The target was a CBS domain-containing protein from Halobacteria.

Target sequence: MFVREIMTTDVVTINADATLREGVGLMLREGIGSLVVTSDGVPAGIVTHGDVLRATYATRRPLAQLAVRKAASGDLVTVAPDATVGSAVSEMTSHDVAHLPVVDDFEVVGIVTTTDLVVYYPEIVSEAGEAGELRALWESR

Starting minibinder sequence: SNLLDPRLYTREEIIQRFEDFLDYLQEKIEELRESGDEELAAEIQDFRSKIFFVKLNFIRRNQ

Predicted complex (target, then binder):
């Protein structure tokens, strides 16, 4: 099973130099809880509503006075759309991240999250069928 | 804002789904050990351990 089969394709990007107010505005308009941060047109990080709350609480500054880069993580971890679900889980655990942008040919095509894994687990196991087919979760072919 | 989207799963629902998935994987590990497929059972055990770690981090982040 590949990441593209469980990923969310509702991906919205924001420039790292934009304000958190602009970021929250995008999240509210699009009904989404995370944005992929870009710098010079390439993926540079992720900012979530939790990151926004943490940054405003820690800095005591209004959203309009904080750049998105201030709230976003500095280390971007990504996966390919043809990566296995098991590979995505390994990246999440080794890098201690809950959100992985899915990148194909330098473009963001989706996001896979820990919530996606467990929300879609019935479909994941239904496609496996028998226990012997579960290897498809971490083996590519 | 702590406004919950009514279409989002609650924290408790997410935790329950983690637990259900971990239990499913454990059942499959036991089935494979009974049938003598120790190699696949070990692979599923490794995956299950990672899912368990992801669950613990979810709980920590969403207290």
């Amino acid at each position: 099973m590949f990441v593209r089969e469980i990923m969310t394709t509702d991906v919205v990007t924001i420039n790292a130099d934009a304000t958190l107010r602009e970021g929250v505005g995008l999240m509210l308009r699009e009904g989404i809880g995370s944005l992929v941060v870009t710098s010079d047109g390439v993926p540079a990080g992720i900012v979530t509503h939790g990151d926004v709350l943490r940054a405003t609480y820690a800095t005591r500054r209004p959203l309009a006075q904080l750049a998105v880069r201030k709230a976003a993580s500095g280390d971007l971890v990504t996966v390919a759309p043809d990566a296995t679900v098991g590979s995505a889980v390994s990246e999440m655990t080794s890098h201690d991240v809950a959100h992985l942008p899915v990148v194909d040919d330098f473009e963001v095509v989706g996001i896979v999250t820990t919530t996606d894994l467990v929300v879609y687990y019935p479909e994941i196991v239904s496609e496996a069928g028998e226990a012997g087919e579960l290897r498809a979760l971490w083996e590519s072919r | 804002s702590n406004l919950l989207d009514p279409r989002l799963y609650t924290r408790e629902e997410i935790i329950q789904r983690f637990e259900d998935f971990l239990d499913y994987l454990q059942e499959k590990i036991e089935e494979l050990r009974e049938s003598g497929d120790e190699e696949l059972a070990a692979e599923i055990q490794d995956f299950r351990s990672k899912i368990f770690f992801v669950k613990l981090n979810f709980i920590r982040r969403n207290q």

All structures and binding outcomes below were computed predictions, and none was tested experimentally.

## Mutant 1: V54L

Val54, in the binder's second helix, rested against target Thr114. Replacing it with leucine gave a mutant that ranked far better than the starting design and became the reference. Leu54 kept the original contact and also reached target Val89, Met92 and Thr93, suggesting that the longer aliphatic side chain filled space that valine had left open.

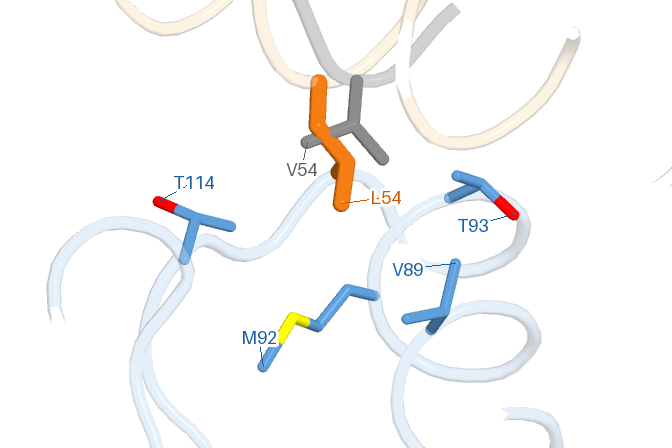
V54L is shown with the old side chain in gray, the new one in orange, and target Val89, Met92, Thr93 and Thr114 in blue. In every panel, a dashed line is a polar contact in that particular model; the discussion ignores those that don't recur across predictions.

## Mutant 2: L4F and Y9E

Both mutations lay in the binder's N-terminal loop, where the Leu4 backbone hydrogen-bonded to target Tyr120 and Tyr9 lay against target Val119. The modelled interaction got weaker. Phe4 met target Leu28 and formed backbone hydrogen bonds with target Ile32 and Gly33, but Glu9 only grazed Val119, and binder Pro6 lost packing. A carboxylate was probably a poor substitute for an aromatic ring beside valine, although the two mutations were not separated.

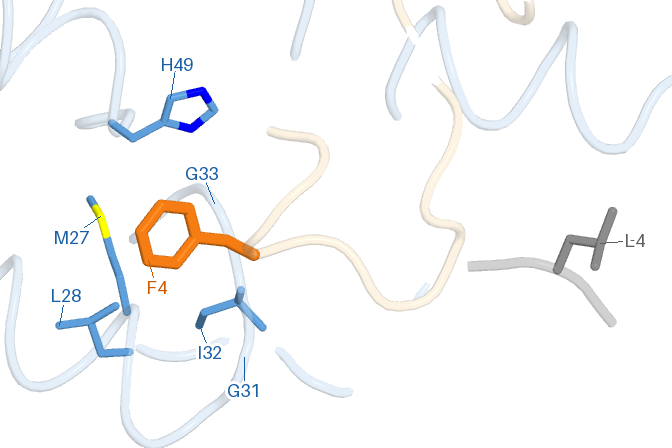
L4F is shown near target Leu28, Ile32 and Gly33, with the old binder overlaid on the new pose.

## Mutant 3: R7D and L40D

Binder Arg7, in the loop, touched target Gly31 and hydrogen-bonded to the backbone of target Glu30, while Leu40, in the second helix, contacted target Gly132 and Arg135. With aspartate at both positions, the design ranked worse than the reference. The pose shifted, and Asp7 had no stable partner. Asp40 formed a salt bridge with Arg135, which apparently did not make up for the lost packing and loop contacts.

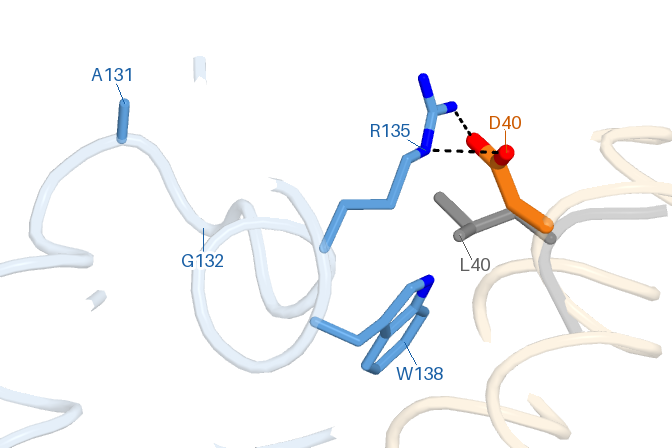
L40D is shown with target Ala131, Gly132, Arg135 and Trp138.

## Mutant 4: F21Y and L32F

In the binder's first helix, Phe21 packed against target Tyr121 and Val125, and Leu32 against target Ala131. This mutant was predicted to bind much more weakly. Phe32 added a contact with target Leu134, whereas Tyr21 retained Tyr121 but lost Val125. The added hydroxyl may have suited this largely nonpolar site poorly, though the extra bulk at position 32 could also have contributed.

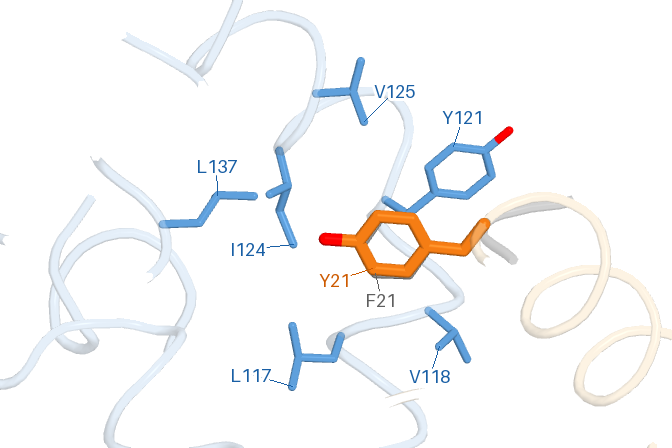
F21Y is shown among target residues including Val118, Tyr121 and Val125.

## Mutant 5: R7I and F18L

These mutations replaced binder Arg7, which engaged target Glu30 and Gly31, and first-helix Phe18, which sat against target Val118. Together they were predicted to be severely damaging. The binder could not be placed reliably, so no new contacts could be assigned. Loss of the arginine's hydrogen bond, the aromatic ring or both might have been responsible.

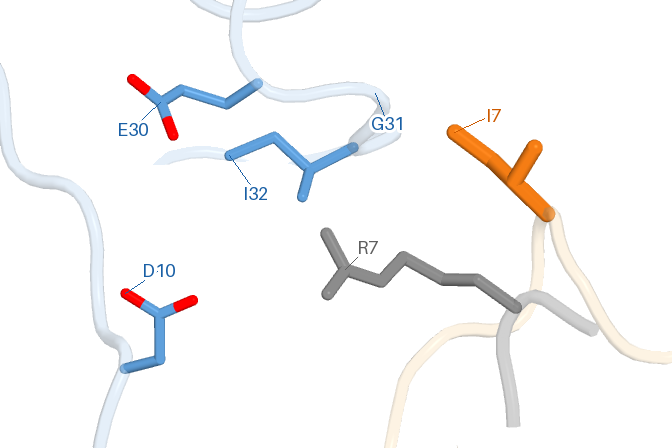
R7I is shown near target Asp10, Glu30, Gly31 and Ile32, with the mutant overlaid on the earlier design's pose.

## Mutant 6: F47Q

Phe47, in the binder's second helix, spanned target Gly86, Val89, Leu137 and Trp138. Glutamine here made the modelled interaction far weaker. Gln47 kept only Trp138, and the hydrogen bond from binder Glu43 to that tryptophan disappeared. As a single mutation, this pointed to a need for a large hydrophobic group joining two helical segments of the target, a role poorly served by a flexible polar amide.

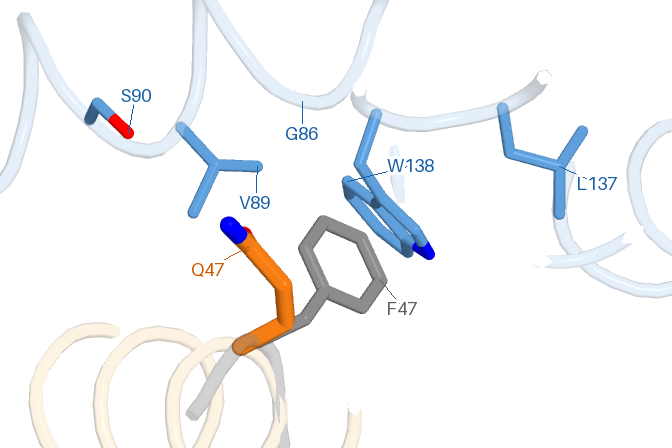
F47Q is shown with target Gly86, Val89, Ser90, Leu137 and Trp138.

## Mutant 7: Y9W

Binder Tyr9, the loop residue lying on target Val119, was exchanged for tryptophan. The mutation was predicted to be tolerated, with essentially no change in rank, and was not carried forward. Trp9 covered the same valine, suggesting that either aromatic ring could serve. Binder Arg17 gained contacts with target Val118, Val119 and Pro122, without evident benefit.

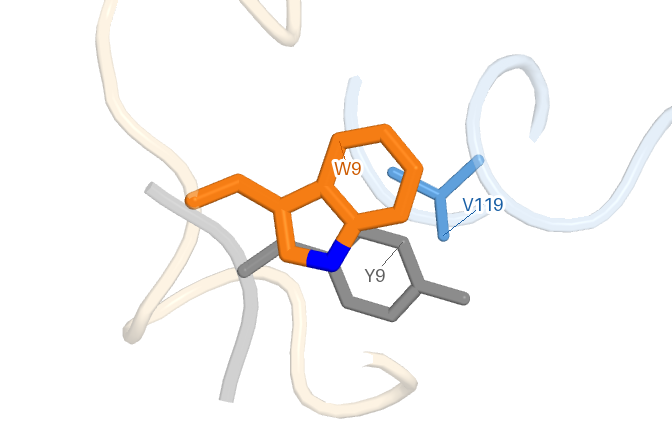
Y9W is shown beside target Val119.

## Mutant 8: F47L and R61Y

Binder Phe47 occupied the patch between target Val89 and Trp138, and Arg61, near the end of the same helix, held target Asp96 through a salt bridge and a hydrogen bond to its backbone. The double mutant ranked far worse. Leu47 scarcely reached Val89, and Tyr61 made only marginal contact with Asp96. Leucine was probably too small to replace the ring, but the lost charge pair could also have accounted for the decline.

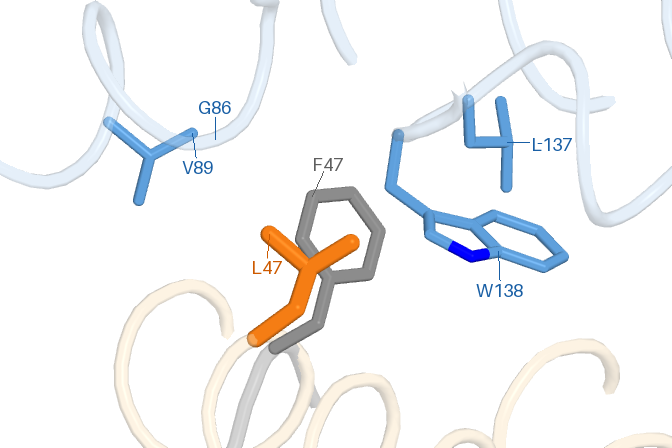
F47L is shown with target Gly86, Val89, Leu137 and Trp138.

## Mutant 9: P6I and F21I

Pro6, in the binder's loop, contacted target Thr115, Asp116 and Val119, and first-helix Phe21 contacted target Tyr121 and Val125. Much weaker binding was predicted with isoleucine at both sites. No dependable arrangement of the complex emerged, leaving no contacts to explain the result. A β-branched residue might have fitted the helix less well than Phe21, and removing proline might have loosened the loop.

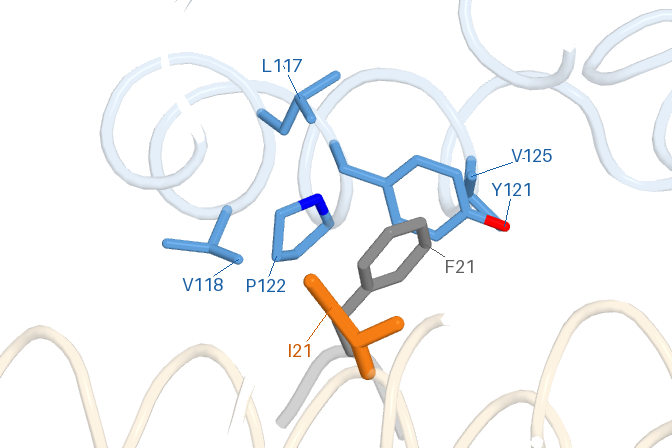
F21I is shown with target residues including Val118, Tyr121 and Val125.

## Mutant 10: F21L and K50Q

Binder Phe21, the partner of target Tyr121 and Val125, was mutated along with second-helix Lys50, which lay across target Val89 and Thr93 and hydrogen-bonded to target Ser90. The modelled interaction weakened. Gln50 reproduced the lysine's contacts, whereas Leu21 lost Val125. Position 21 was therefore the likelier cause, although no mutant isolated it.

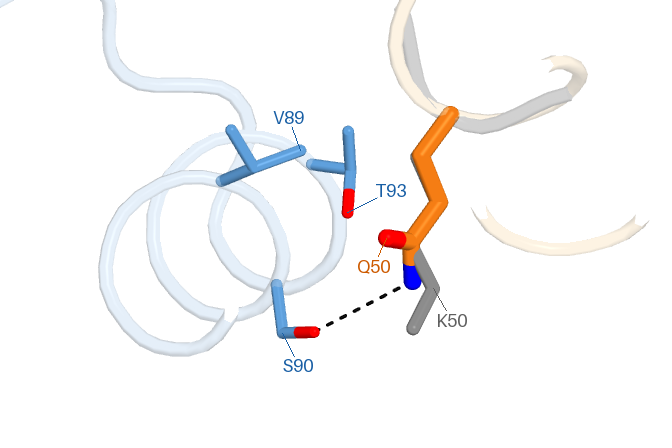
K50Q is shown with target Val89, Ser90 and Thr93.

## Mutant 11: P6R and L32A

In the reference, loop residue Pro6 rested on target Thr115, Asp116 and Val119, and first-helix Leu32 on target Ala131. The pair of mutations was predicted to be advantageous, and both joined V54L in the new reference. Arg6 packed against target Thr8 and Ile32 instead. Ala32 hardly reached Ala131, but neighbouring binder Glu31 gained a hydrogen bond to the Ala131 backbone. The benefit could have come from the rearranged loop contacts, a better fit of the helix or both.

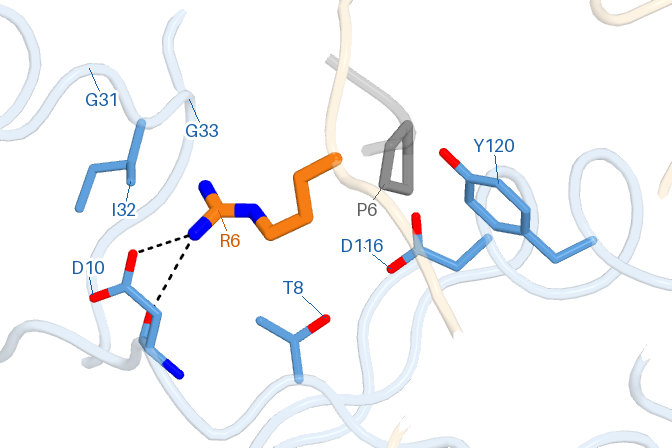
P6R is shown with target residues including Thr8, Ile32 and Asp116.

## Mutant 12: L3F and F53I

Binder Leu3, in the loop, only brushed target Glu5, and second-helix Phe53 had similarly slight contact with target Thr93. The mutant ranked better and became the reference, carrying both mutations forward. Phe3 found no consistent partner, while Ile53 settled against Thr93. Closer packing at position 53 offered a plausible explanation, but neither mutation was examined alone.

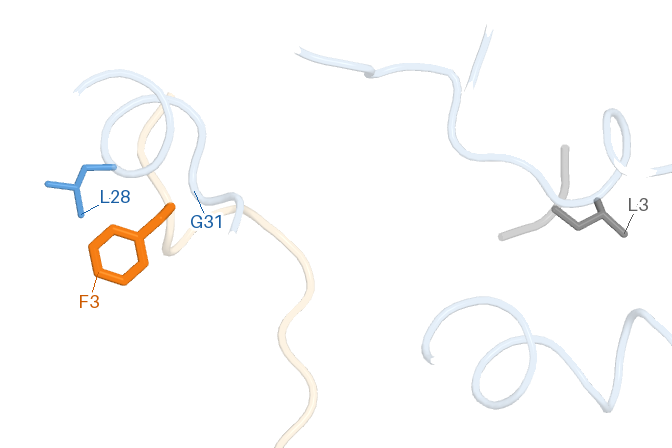
L3F is shown near target Leu28 and Gly31, with the old binder overlaid on the new pose.

## Mutant 13: F18V

Phe18, in the binder's first helix, packed against target Val118. Shortening it to valine was predicted to be highly damaging. Val18 still touched Val118, but binder Arg17 lost its packing there, and binder Ile14 moved from target Thr115 to Val119. These modest changes did not fully explain the large effect. The ring may have supplied volume that supported the surrounding interface.

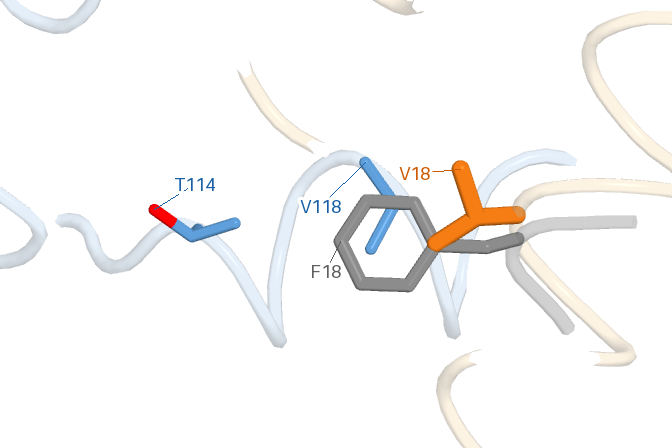
F18V is shown with target Thr114 and Val118.

## Mutant 14: F18N and L25M

Both positions belonged to the binder's first helix, with Phe18 on target Val118 and Leu25 just within reach of target Leu134. Relative to the reference, the modelled interaction became much weaker. Asn18 remained against Val118, and Met25 made no persistent target contact. Given the F18V result, removal of the large nonpolar ring was the likelier cause, though a contribution from Met25 was not excluded.

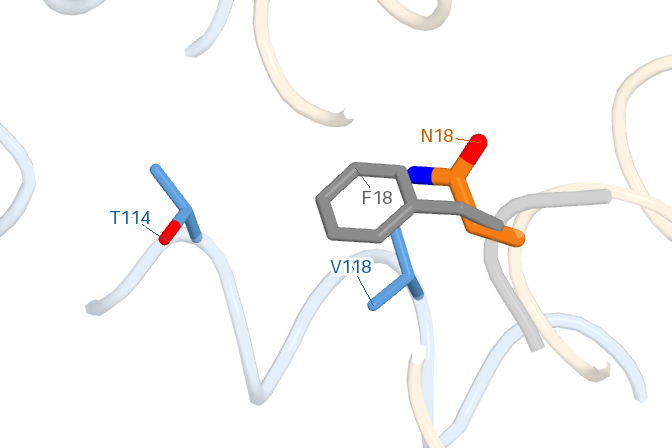
F18N is shown with target Thr114 and Val118.

## Mutant 15: E31K and I44V

Binder Glu31, in the first helix, touched target Ala131 and hydrogen-bonded to its backbone, while Ile44, in the second, contacted target Leu134 and Trp138. The mutant ranked about level with the reference, which was retained. Val44 kept both partners, whereas Lys31 had no lasting contact. The Glu31 hydrogen bond thus appeared dispensable, unless new packing by the binder's loop offset its loss.

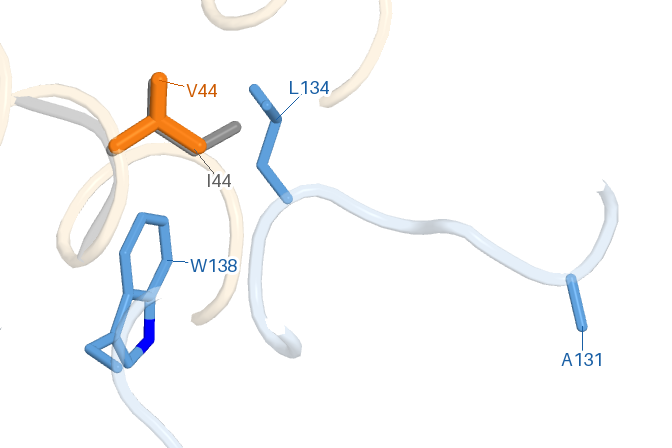
I44V is shown with target Ala131, Leu134 and Trp138.

## Mutant 16: K28W and L40D

Lys28, in the binder's first helix, hydrogen-bonded to the backbone of target Gly129 and lay along target Ala131 and Leu134. Binder Leu40 covered target Ala131, Gly132 and Arg135. With both mutated, the design was predicted to bind far more weakly. Trp28 packed against target Val125 and Leu134 without the hydrogen bond, and binder Tyr24 lost contacts, perhaps through crowding. As in mutant 3, Asp40 paired with Arg135 at the expense of nonpolar packing.

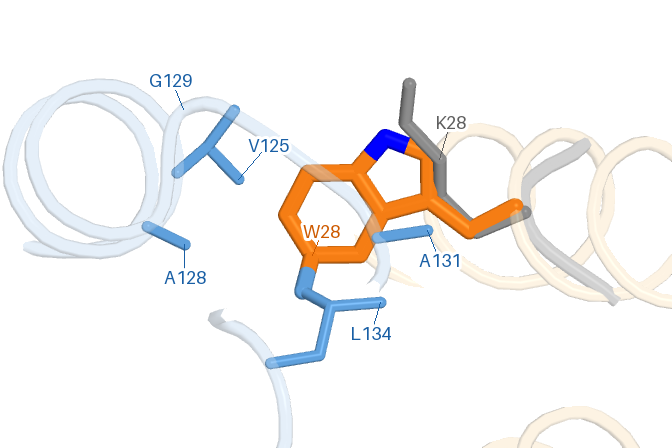
K28W is shown with target Val125, Ala128, Gly129, Ala131 and Leu134.

## Mutant 17: F3Y and I53P

Binder Phe3, in the loop, had no regular target partner, and second-helix Ile53 rested on target Thr93. This combination ranked worse. Tyr3 reached target Thr8, Ile32 and Ile111, and its backbone hydrogen-bonded to target Asp116, while Pro53 stayed on Thr93. The contacts alone did not explain the decline. Proline, which lacks a backbone amide hydrogen, may have strained the helix.

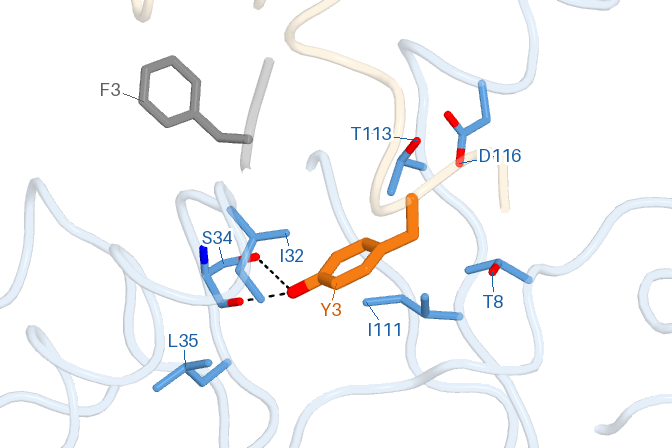
F3Y is shown near target Thr8, Ile32, Ile111 and Asp116, with the old binder overlaid on the new pose.

## Best design and target preferences

Mutant 12 was the best design overall. It carried L3F, P6R, L32A, F53I and V54L, and ranked far better than the start.

Final sequence: SNFLDRRLYTREEIIQRFEDFLDYLQEKIEEARESGDEELAAEIQDFRSKIFILKLNFIRRNQ

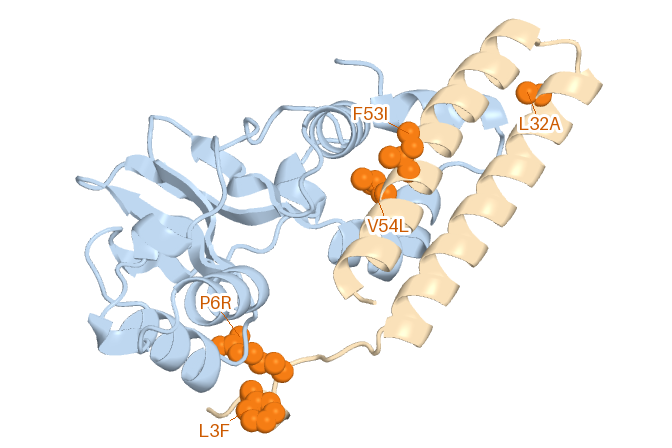
The final complex is shown with the target in pale blue, the binder in pale orange, and side chains differing from the start as orange spheres.

The predictions favored a binder that presented well-fitted hydrophobic side chains along both helices. Single mutations gave the clearest support for leucine at 54 against target Met92, Thr93 and Thr114, phenylalanine at 47 between target Val89 and Trp138, and phenylalanine at 18 against target Val118. Paired mutations suggested, less firmly, keeping binder Phe21, Leu40 and Ile53. Position 9 accepted tyrosine or tryptophan, and position 44 appeared to accept valine as well as isoleucine.

Polar contacts bordered this core. Binder Asn57, Arg60 and Arg61 engaged target Asp96, binder Glu43 engaged target Arg135 and Trp138, and binder Lys28 reached the backbone of target Gly129, although their individual contributions were not established.

The predictions disfavored smaller or polar replacements for the phenylalanines at 18, 21 and 47, as well as mutants that put a carboxylate at 9 or 40, tryptophan at 28 or proline within the second helix. Added loop contacts or a new salt bridge did not ensure a better rank, and the favored designs kept the hydrophobic core intact.